A helical minibinder against ribosomal RNA large subunit methyltransferase H

The starting design is a 67-residue minibinder that lays its second and third helices against a bacterial enzyme, ribosomal RNA large subunit methyltransferase H. All structures and binding effects described here are computed, not measured.

Target sequence: MARKINIITVGKSHDAFLVDAIALYQKRLHAHFKVDWCLLPPKQEATIADSIASESNTILRTLEKAEYVIVCDERGEAVSSEQFSKIVFDALASCNNIYFVIGGAHGVDERVRARANKIISFGSMVLPHQLMRLVLIEQLYRAATIASGGSYHHA

Starting binder sequence: ESELAKELLELLSKSKSLEDLIDAFIEWFMEHLQNGNNKMSDEDTEEAYKFLVEQYEKYEKKQEKDQ

Backbone model:
Amino acid sequence: MARKINIITVGKSHDAFLVDAIALYQKRLHAHFKVDWCLLPPKQEATIADSIASESNTILRTLEKAEYVIVCDERGEAVSSEQFSKIVFDALASCNNIYFVIGGAHGVDERVRARANKIISFGSMVLPHQLMRLVLIEQLYRAATIASGGSYHHA
Amino acid sequence: ESELAKELLELLSKSKSLEDLIDAFIEWFMEHLQNGNNKMSDEDTEEAYKFLVEQYEKYEKKQEKDQ
Repeated sequence: MARKINIITVGKSHDAFLVDAIALYQKRLHAHFKVDWCLLPPKQEATIADSIASESNTILRTLEKAEYVIVCDERGEAVSSEQFSKIVFDALASCNNIYFVIGGAHGVDERVRARANKIISFGSMVLPHQLMRLVLIEQLYRAATIASGGSYHHA
Repeated sequence: ESELAKELLELLSKSKSLEDLIDAFIEWFMEHLQNGNNKMSDEDTEEAYKFLVEQYEKYEKKQEKDQ
């Protein structure tokens, strides 16, 4: 039974560094679950609000049949690595596929937040978009090691 | 030059592999992101990512991993 984590992100393609970093972590994750990235183009509308709404429309279409959705938002519930591991693996216990959402430069609108089963934060700070991708994939690996009792994580 | 920038550069310069570089950066970054008294600014996170990419580019050229 293949467990899968889908990461929807709005923005440009992965920087070359991030391609290598993702390959590293996905190799480490192979025994635990598969990670698929869905890169959605950013929108440039007349206003920031219209750009967010347009990007959120595309996100919502991608999530149409998703069973479990976690939104990464600096205003979300702050989680420790242990709490994050529990969220991820509890979701995987009831669903084969979970979806993470990283919005564009200005985040997502209320419709995407309302769609989420969880809205989480790794910190209150707005991160560069490529860095947020790195943080998420690393934290997923850390979550897997916590769940399996590996030595990577130090509390 | 900030004290955070000096600390990060010293940490990253000691890395022996791509794995070491990323692991060191993430450990440092998550400590400052989650446990700091909001000592990092948005500009600091941009600078930190820039340093990471610069060190990666130096490492990559040395190793020629993309052949």

On the binder's second helix, Ile22, Phe25, Ile26, Phe29, Met30 and Leu33 cover a largely nonpolar surface that includes target Phe17, Tyr25, Leu127, Leu131, Leu134 and Val135. Binder Glu19 and Asp23 form salt bridges with target Arg28. On the third helix, Thr45 and Glu46 meet the target loop around Pro128, while binder Tyr49, Leu52 and Tyr56 gather around target Phe17. Each mutant is made from, and compared with, the best binder so far, called the baseline.

With phenylalanine in place of Met30 and tryptophan in place of Tyr56, the first mutant ranks worse than the start. Phe30 adds contact with target Phe122, but Trp56 loses the tyrosine's hydrogen bond to target Asp20, and binder Phe25 and Ile26 leave target Leu134. The bulkier rings may disturb how the helices sit.

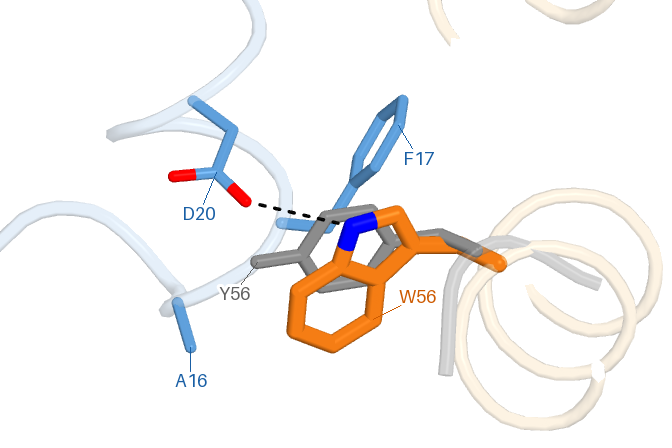
Tryptophan in place of Tyr56, with the old side chain gray, the new one orange, and target Ala16, Phe17 and Asp20 blue. The close-ups each come from a single predicted structure, whose polar contacts are dashed; the text follows the consensus of the predictions, so the two can differ.

Phenylalanine in place of Trp28, together with leucine in place of Met40, has a negative predicted effect. Position 28 has no stable contact with the target in either form, and Leu40 still touches target Met125. The cost may be indirect, since binder Gln34 loses its hydrogen bond to the target Phe122 backbone and binder Glu46 leaves target Pro128.

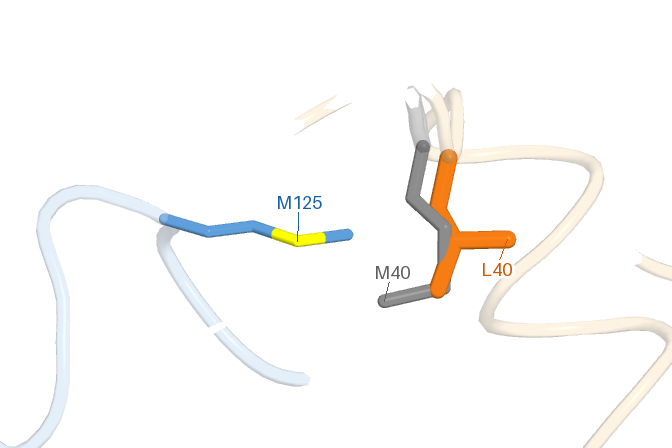
Leucine in place of Met40, beside target Met125.

Methionine in place of Leu33 and methionine in place of Glu47 leave the ranking about the same, and the baseline stays. Met33 keeps leucine's contacts with target Gly123, Met125 and Leu127 but gives up Phe122, while position 47 remains off the interface. Another nonpolar side chain of similar size seems acceptable at position 33.

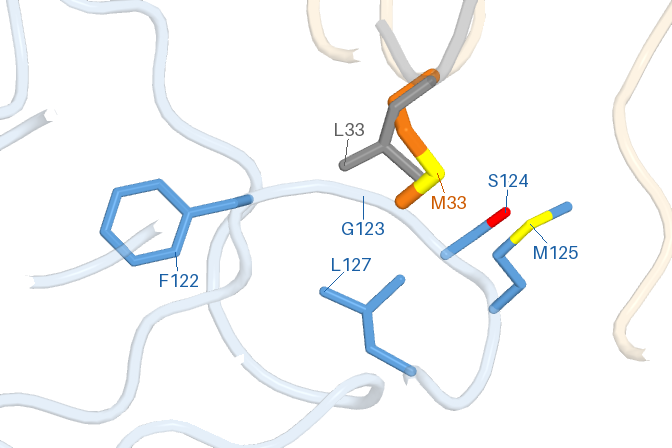
Methionine in place of Leu33, with target Phe122, Gly123, Met125 and Leu127.

With lysine in place of Glu46 and phenylalanine in place of Tyr49, the modelled interface deteriorates sharply. No reliable binding arrangement emerges. One edit reverses a charge beside target Pro128, and the other removes the hydroxyl that bonds to target Asp15. Their contributions cannot be separated here.

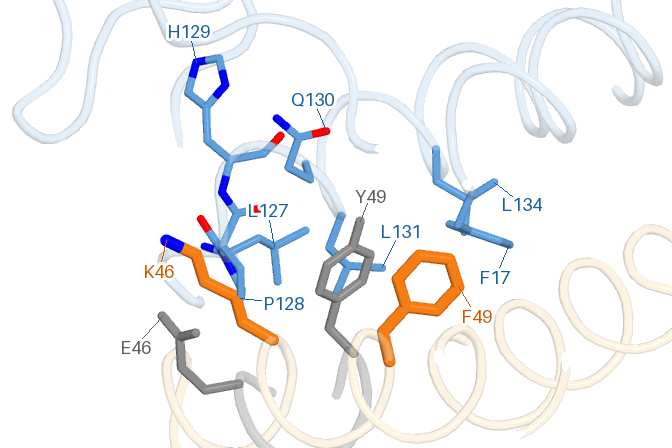
Phenylalanine in place of Tyr49 and lysine in place of Glu46, overlaid on the baseline pose near target Phe17, Pro128 and Leu131.

A mutant with glutamine in place of Ser41 and aspartate in place of Tyr49 ranks worse. Position 41 only grazes target Met125, before and after. Asp49 touches target Pro128 but abandons the tyrosine's contacts with target Asp15, Phe17, Gln130 and Leu131. A short, charged side chain is probably poor cover for this patch.

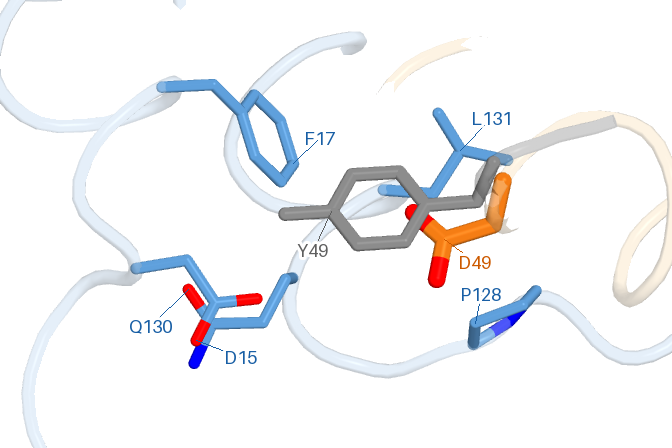
Aspartate in place of Tyr49, with target Asp15, Phe17, Pro128 and Leu131.

The predicted effect of asparagine in place of Ile22 and isoleucine in place of Phe29 is strongly negative. The binder can no longer be placed with confidence. In the baseline, Ile22 lies against target Phe17, Ala21 and Tyr25, and binder Phe29 covers target Leu127, Leu131 and Val135. A polar amide at one site and a smaller side chain at the other plausibly undermine this packing.

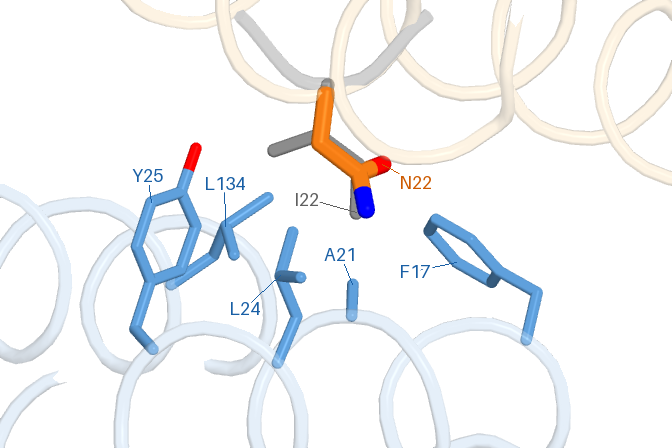
Asparagine in place of Ile22, among target Phe17, Ala21 and Tyr25.

Aspartate in place of Glu19, combined with leucine in place of Glu46, ranks far worse. How this mutant sits is uncertain. Aspartate keeps the charge but may be too short to reach target Arg28 well, while leucine removes a charge beside target Pro128. Either edit could be responsible.

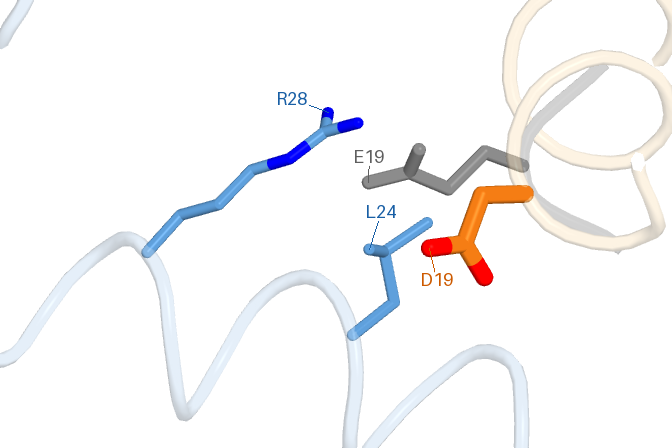
Aspartate in place of Glu19, near target Leu24 and Arg28.

Given serine in place of Leu33 and tyrosine in place of Leu52, the modelled interface deteriorates greatly. Ser33 gains hydrogen bonds with target Ser124 but loses target Phe122 and Leu127. Tyr52 reaches target Leu131, which binder Phe29 now leaves, and binder Ile22 and Met30 also lose packing. The new polar contacts apparently do not repay the lost nonpolar ones.

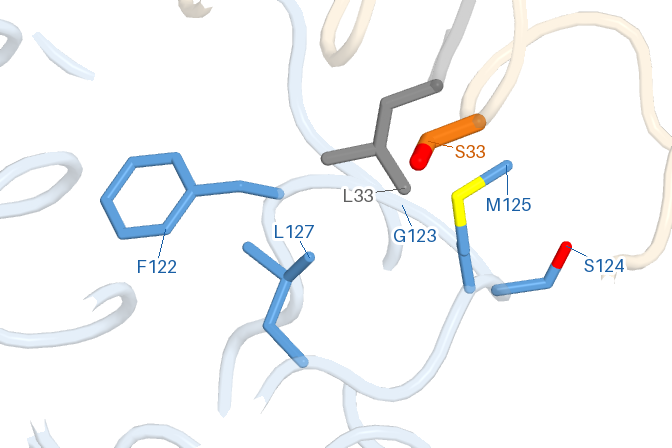
Serine in place of Leu33, with target Phe122, Ser124, Met125 and Leu127.

Asparagine in place of Asp23 and isoleucine in place of Leu52 have a negative predicted effect. Ile52 still rests on target Phe17, but neutral Asn23 only brushes target Arg28. The missing salt bridge is a likely cause, although neighbouring contacts also shift and binder Gln34 loses its hydrogen bond.

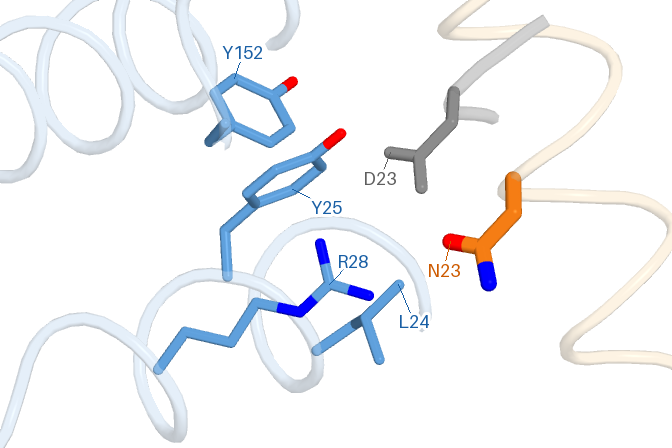
Asparagine in place of Asp23, near target Leu24, Tyr25 and Arg28.

With arginine in place of Ile22 and isoleucine in place of Glu46, the binder ranks far worse. There is no dependable model of the complex. Arginine would bring a long, charged side chain into the nonpolar site by target Phe17 and Tyr25, but the loss of binder Glu46 may also matter.

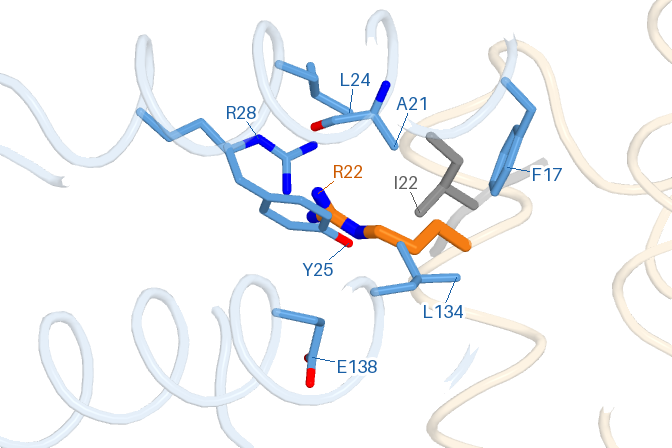
Arginine in place of Ile22, overlaid on the baseline pose among target Phe17, Ala21, Leu24 and Tyr25.

For isoleucine in place of Met30 and glutamate in place of Tyr49, the predicted effect is strongly negative. The binder's position is left unresolved. Glutamate would set a negative charge near target Asp15 and take the ring away from target Phe17, and branched isoleucine may fit against target Val135 less easily than flexible methionine.

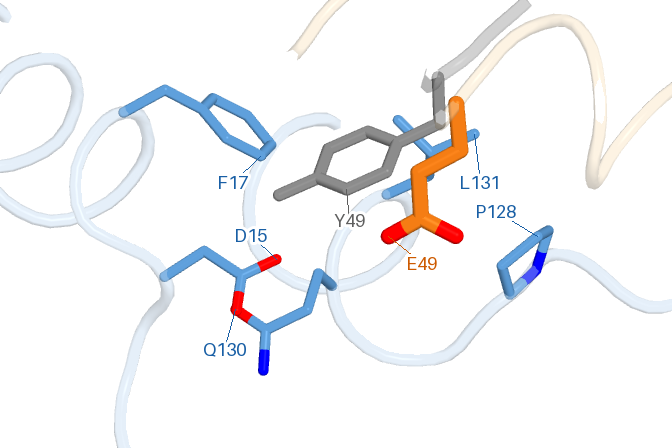
Glutamate in place of Tyr49, with target Asp15, Phe17 and Leu131.

Leucine in place of Tyr49, with glutamate in place of Asp66, ranks about level with the baseline and is not carried forward. Leu49 lacks the hydrogen bond to target Asp15 but lies against target Phe17 and Pro128, while position 66 makes no lasting contact. Set beside the acidic replacements, this suggests that nonpolar cover matters more at position 49 than the hydroxyl. It also casts suspicion on Lys46 in the earlier Phe49 mutant.

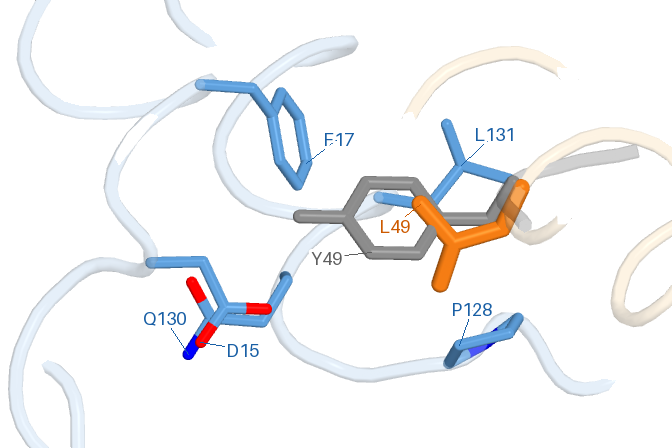
Leucine in place of Tyr49, with target Asp15, Phe17 and Pro128.

Asparagine in place of Phe25 and alanine in place of Ile26 make the modelled interface deteriorate severely. No convincing placement is found. The original side chains together cover target Leu131, Leu134 and Val135, so the edits probably hollow out the nonpolar centre of the interface.

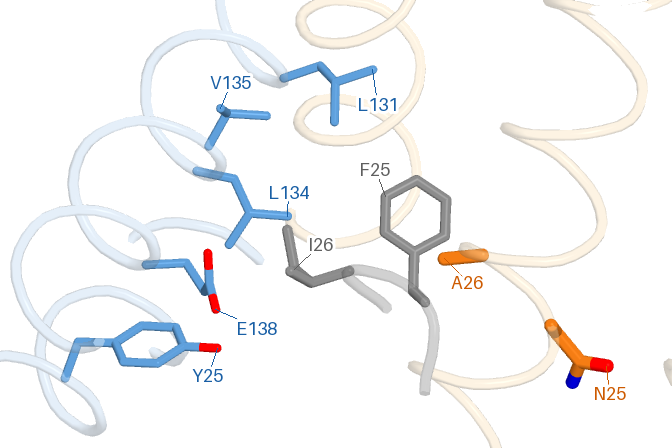
Alanine in place of Ile26 and asparagine in place of Phe25, overlaid on the baseline pose by target Leu131, Leu134 and Val135.

With valine in place of Ile22 and phenylalanine in place of Ile26, the predicted effect is positive. Phe26 keeps the contacts with target Leu134, Val135 and Glu138 and also reaches target Tyr25. Val22 gives up target Ala21 but retains Phe17 and Tyr25. The smaller side chain may leave room for the ring one helical turn away, a gain that seems to outweigh some packing lost by binder Phe25 and Phe29. Both edits enter the baseline.

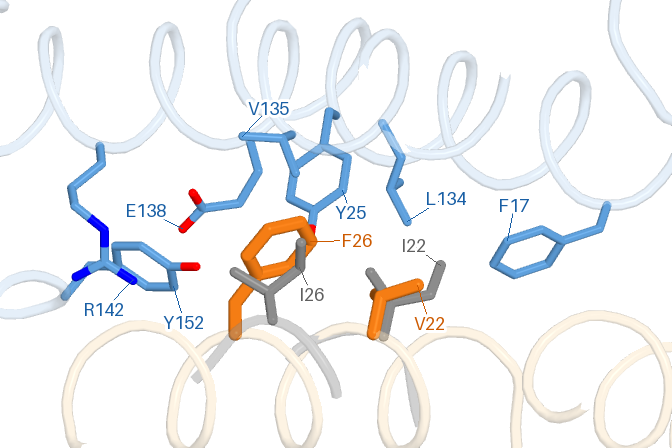
Phenylalanine in place of Ile26 and valine in place of Ile22, with target Phe17, Tyr25, Leu134, Val135 and Glu138.

On this baseline, a mutant with asparagine in place of Asp23 and tryptophan in place of Tyr56 ranks far worse. Its contacts cannot be read reliably. The edits remove the charge that pairs with target Arg28 and the hydroxyl that bonds to target Asp20. Each has already appeared in a lower-ranking mutant, which is consistent with these polar links helping to position the binder.

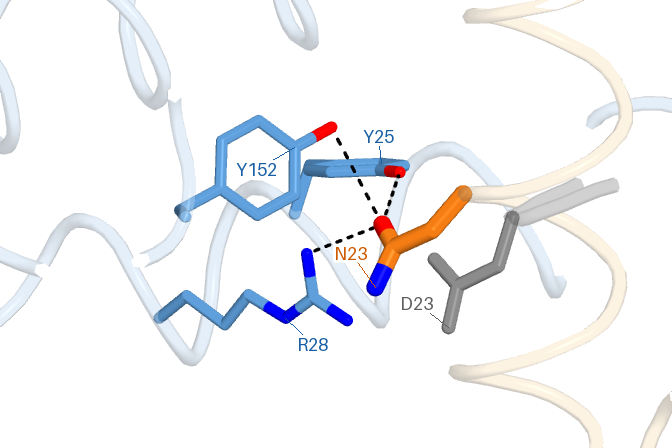
Asparagine in place of Asp23, near target Tyr25, Arg28 and Tyr152.

With arginine in place of Gln34 and leucine in place of Thr45, the modelled interface improves. In the current baseline, Gln34 bonds only to the backbone of target Val79. The longer Arg34, rich in hydrogen-bond donors, keeps that bond, adds others to target Gln139 and the Phe122 backbone, and lies along target Ser80. Leu45 trades threonine's bond to the target Val126 backbone for contact with target Leu127, while keeping Met125 and Pro128. Either edit may supply the gain, and both join the baseline.

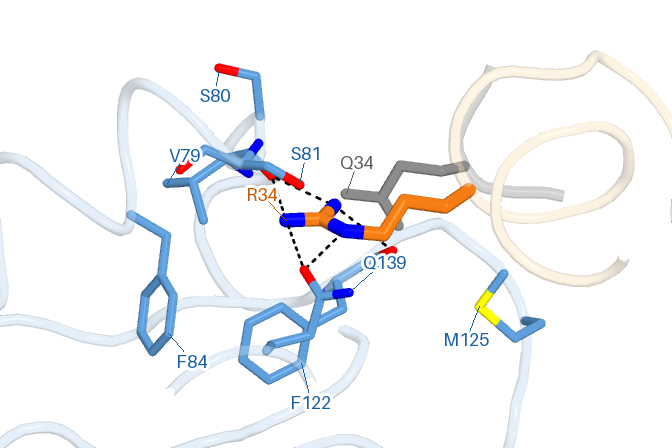
Arginine in place of Gln34, with target Val79, Ser80, Phe122 and Gln139.

Leucine in place of Val22 and isoleucine in place of Leu45 give a negative predicted effect. Leu22 adds target Ala21 and Leu24, and Ile45 keeps the same partners as leucine. Farther away, binder Phe29 loses target Val135 and binder Met30 loses target Arg142, although other contacts form. Extra bulk beside binder Phe26 may shift the helix, so touching more residues locally need not help.

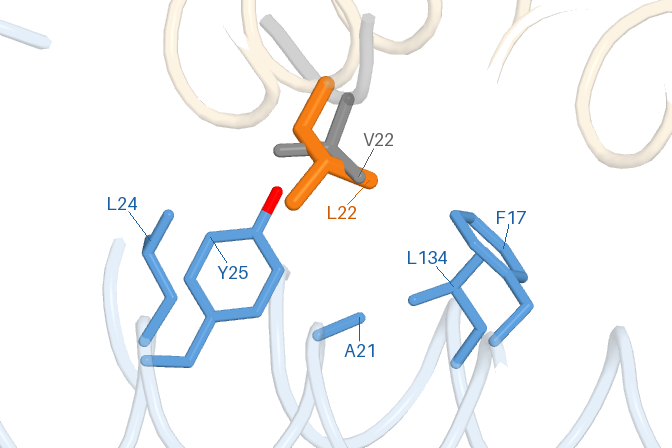
Leucine in place of Val22, among target Phe17, Ala21, Leu24 and Tyr25.

The mutant carrying isoleucine in place of Phe26 and valine in place of Leu52 ranks far worse. Ile26 no longer reaches target Tyr25, and binder Arg34 loses its hold on target Phe122. This supports a role for the ring at position 26, though the shorter Val52, still touching target Phe17, may share the blame.

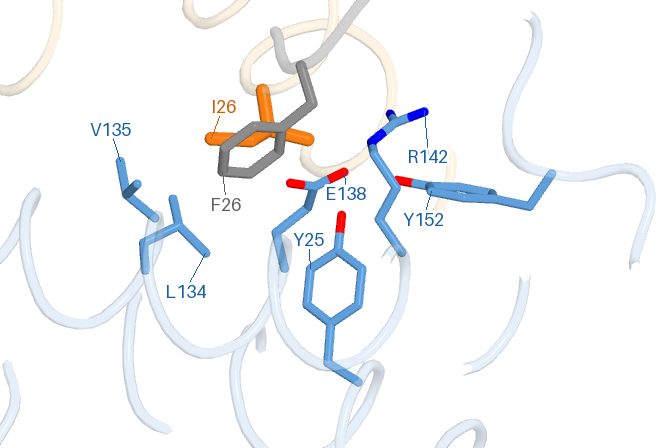
Isoleucine in place of Phe26, with target Tyr25, Leu134, Val135 and Glu138.

With isoleucine in place of Leu45 and glutamine in place of Leu52, the modelled interface deteriorates sharply. No trustworthy arrangement remains. Glutamine would put a polar amide against target Phe17, and isoleucine, which branches closer to the backbone, may suit the target loop around Leu127 less well than leucine.

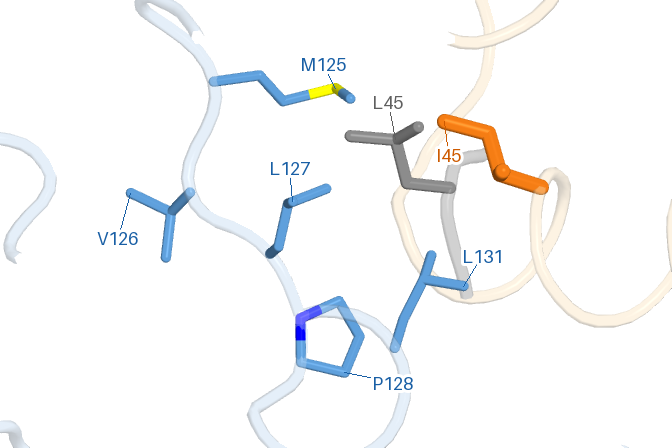
Isoleucine in place of Leu45, beside target Met125, Leu127 and Pro128.

The best design overall has valine in place of Ile22, phenylalanine in place of Ile26, arginine in place of Gln34 and leucine in place of Thr45. It ranks far better than the start, and its interface is predicted with confidence.

Final binder sequence: ESELAKELLELLSKSKSLEDLVDAFFEWFMEHLRNGNNKMSDEDLEEAYKFLVEQYEKYEKKQEKDQ

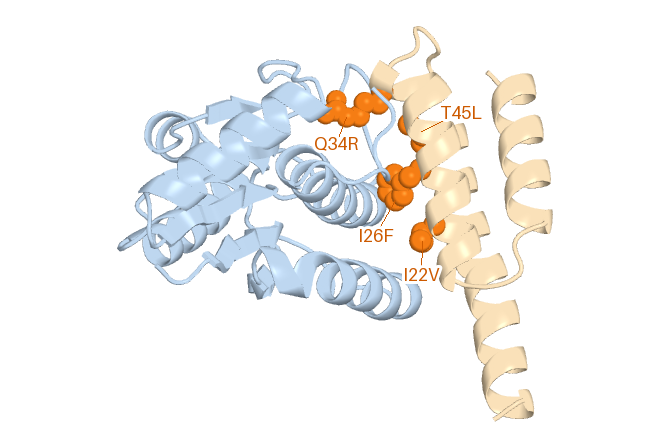
The whole final complex, with the target pale blue, the binder pale orange and the side chains that differ from the start as orange spheres.

Against this target, the predictions favor a nonpolar core with polar links at its edges, although paired edits make each position's role an inference. The core pairs a small nonpolar side chain at binder position 22 with phenylalanine at 26, which spans target Tyr25, Leu134 and Val135, flanked by binder Phe25 and Phe29. Leucine or methionine at 33 and leucine at 45 suit the target loop around Met125. Target Phe17 is best covered by tyrosine or leucine at 49, leucine at 52 and tyrosine at 56. At the edges, the favored residues are glutamate at 19 and aspartate at 23, facing target Arg28, and arginine at 34, reaching the target backbone and Gln139.

The predictions argue against polar or much smaller side chains in the core, acids at 49, tryptophan at 56 and loss of the charge at 23. They also favor keeping binder Glu46: every mutant that replaces it ranks far worse, though its modest contact with target Pro128 does not explain why.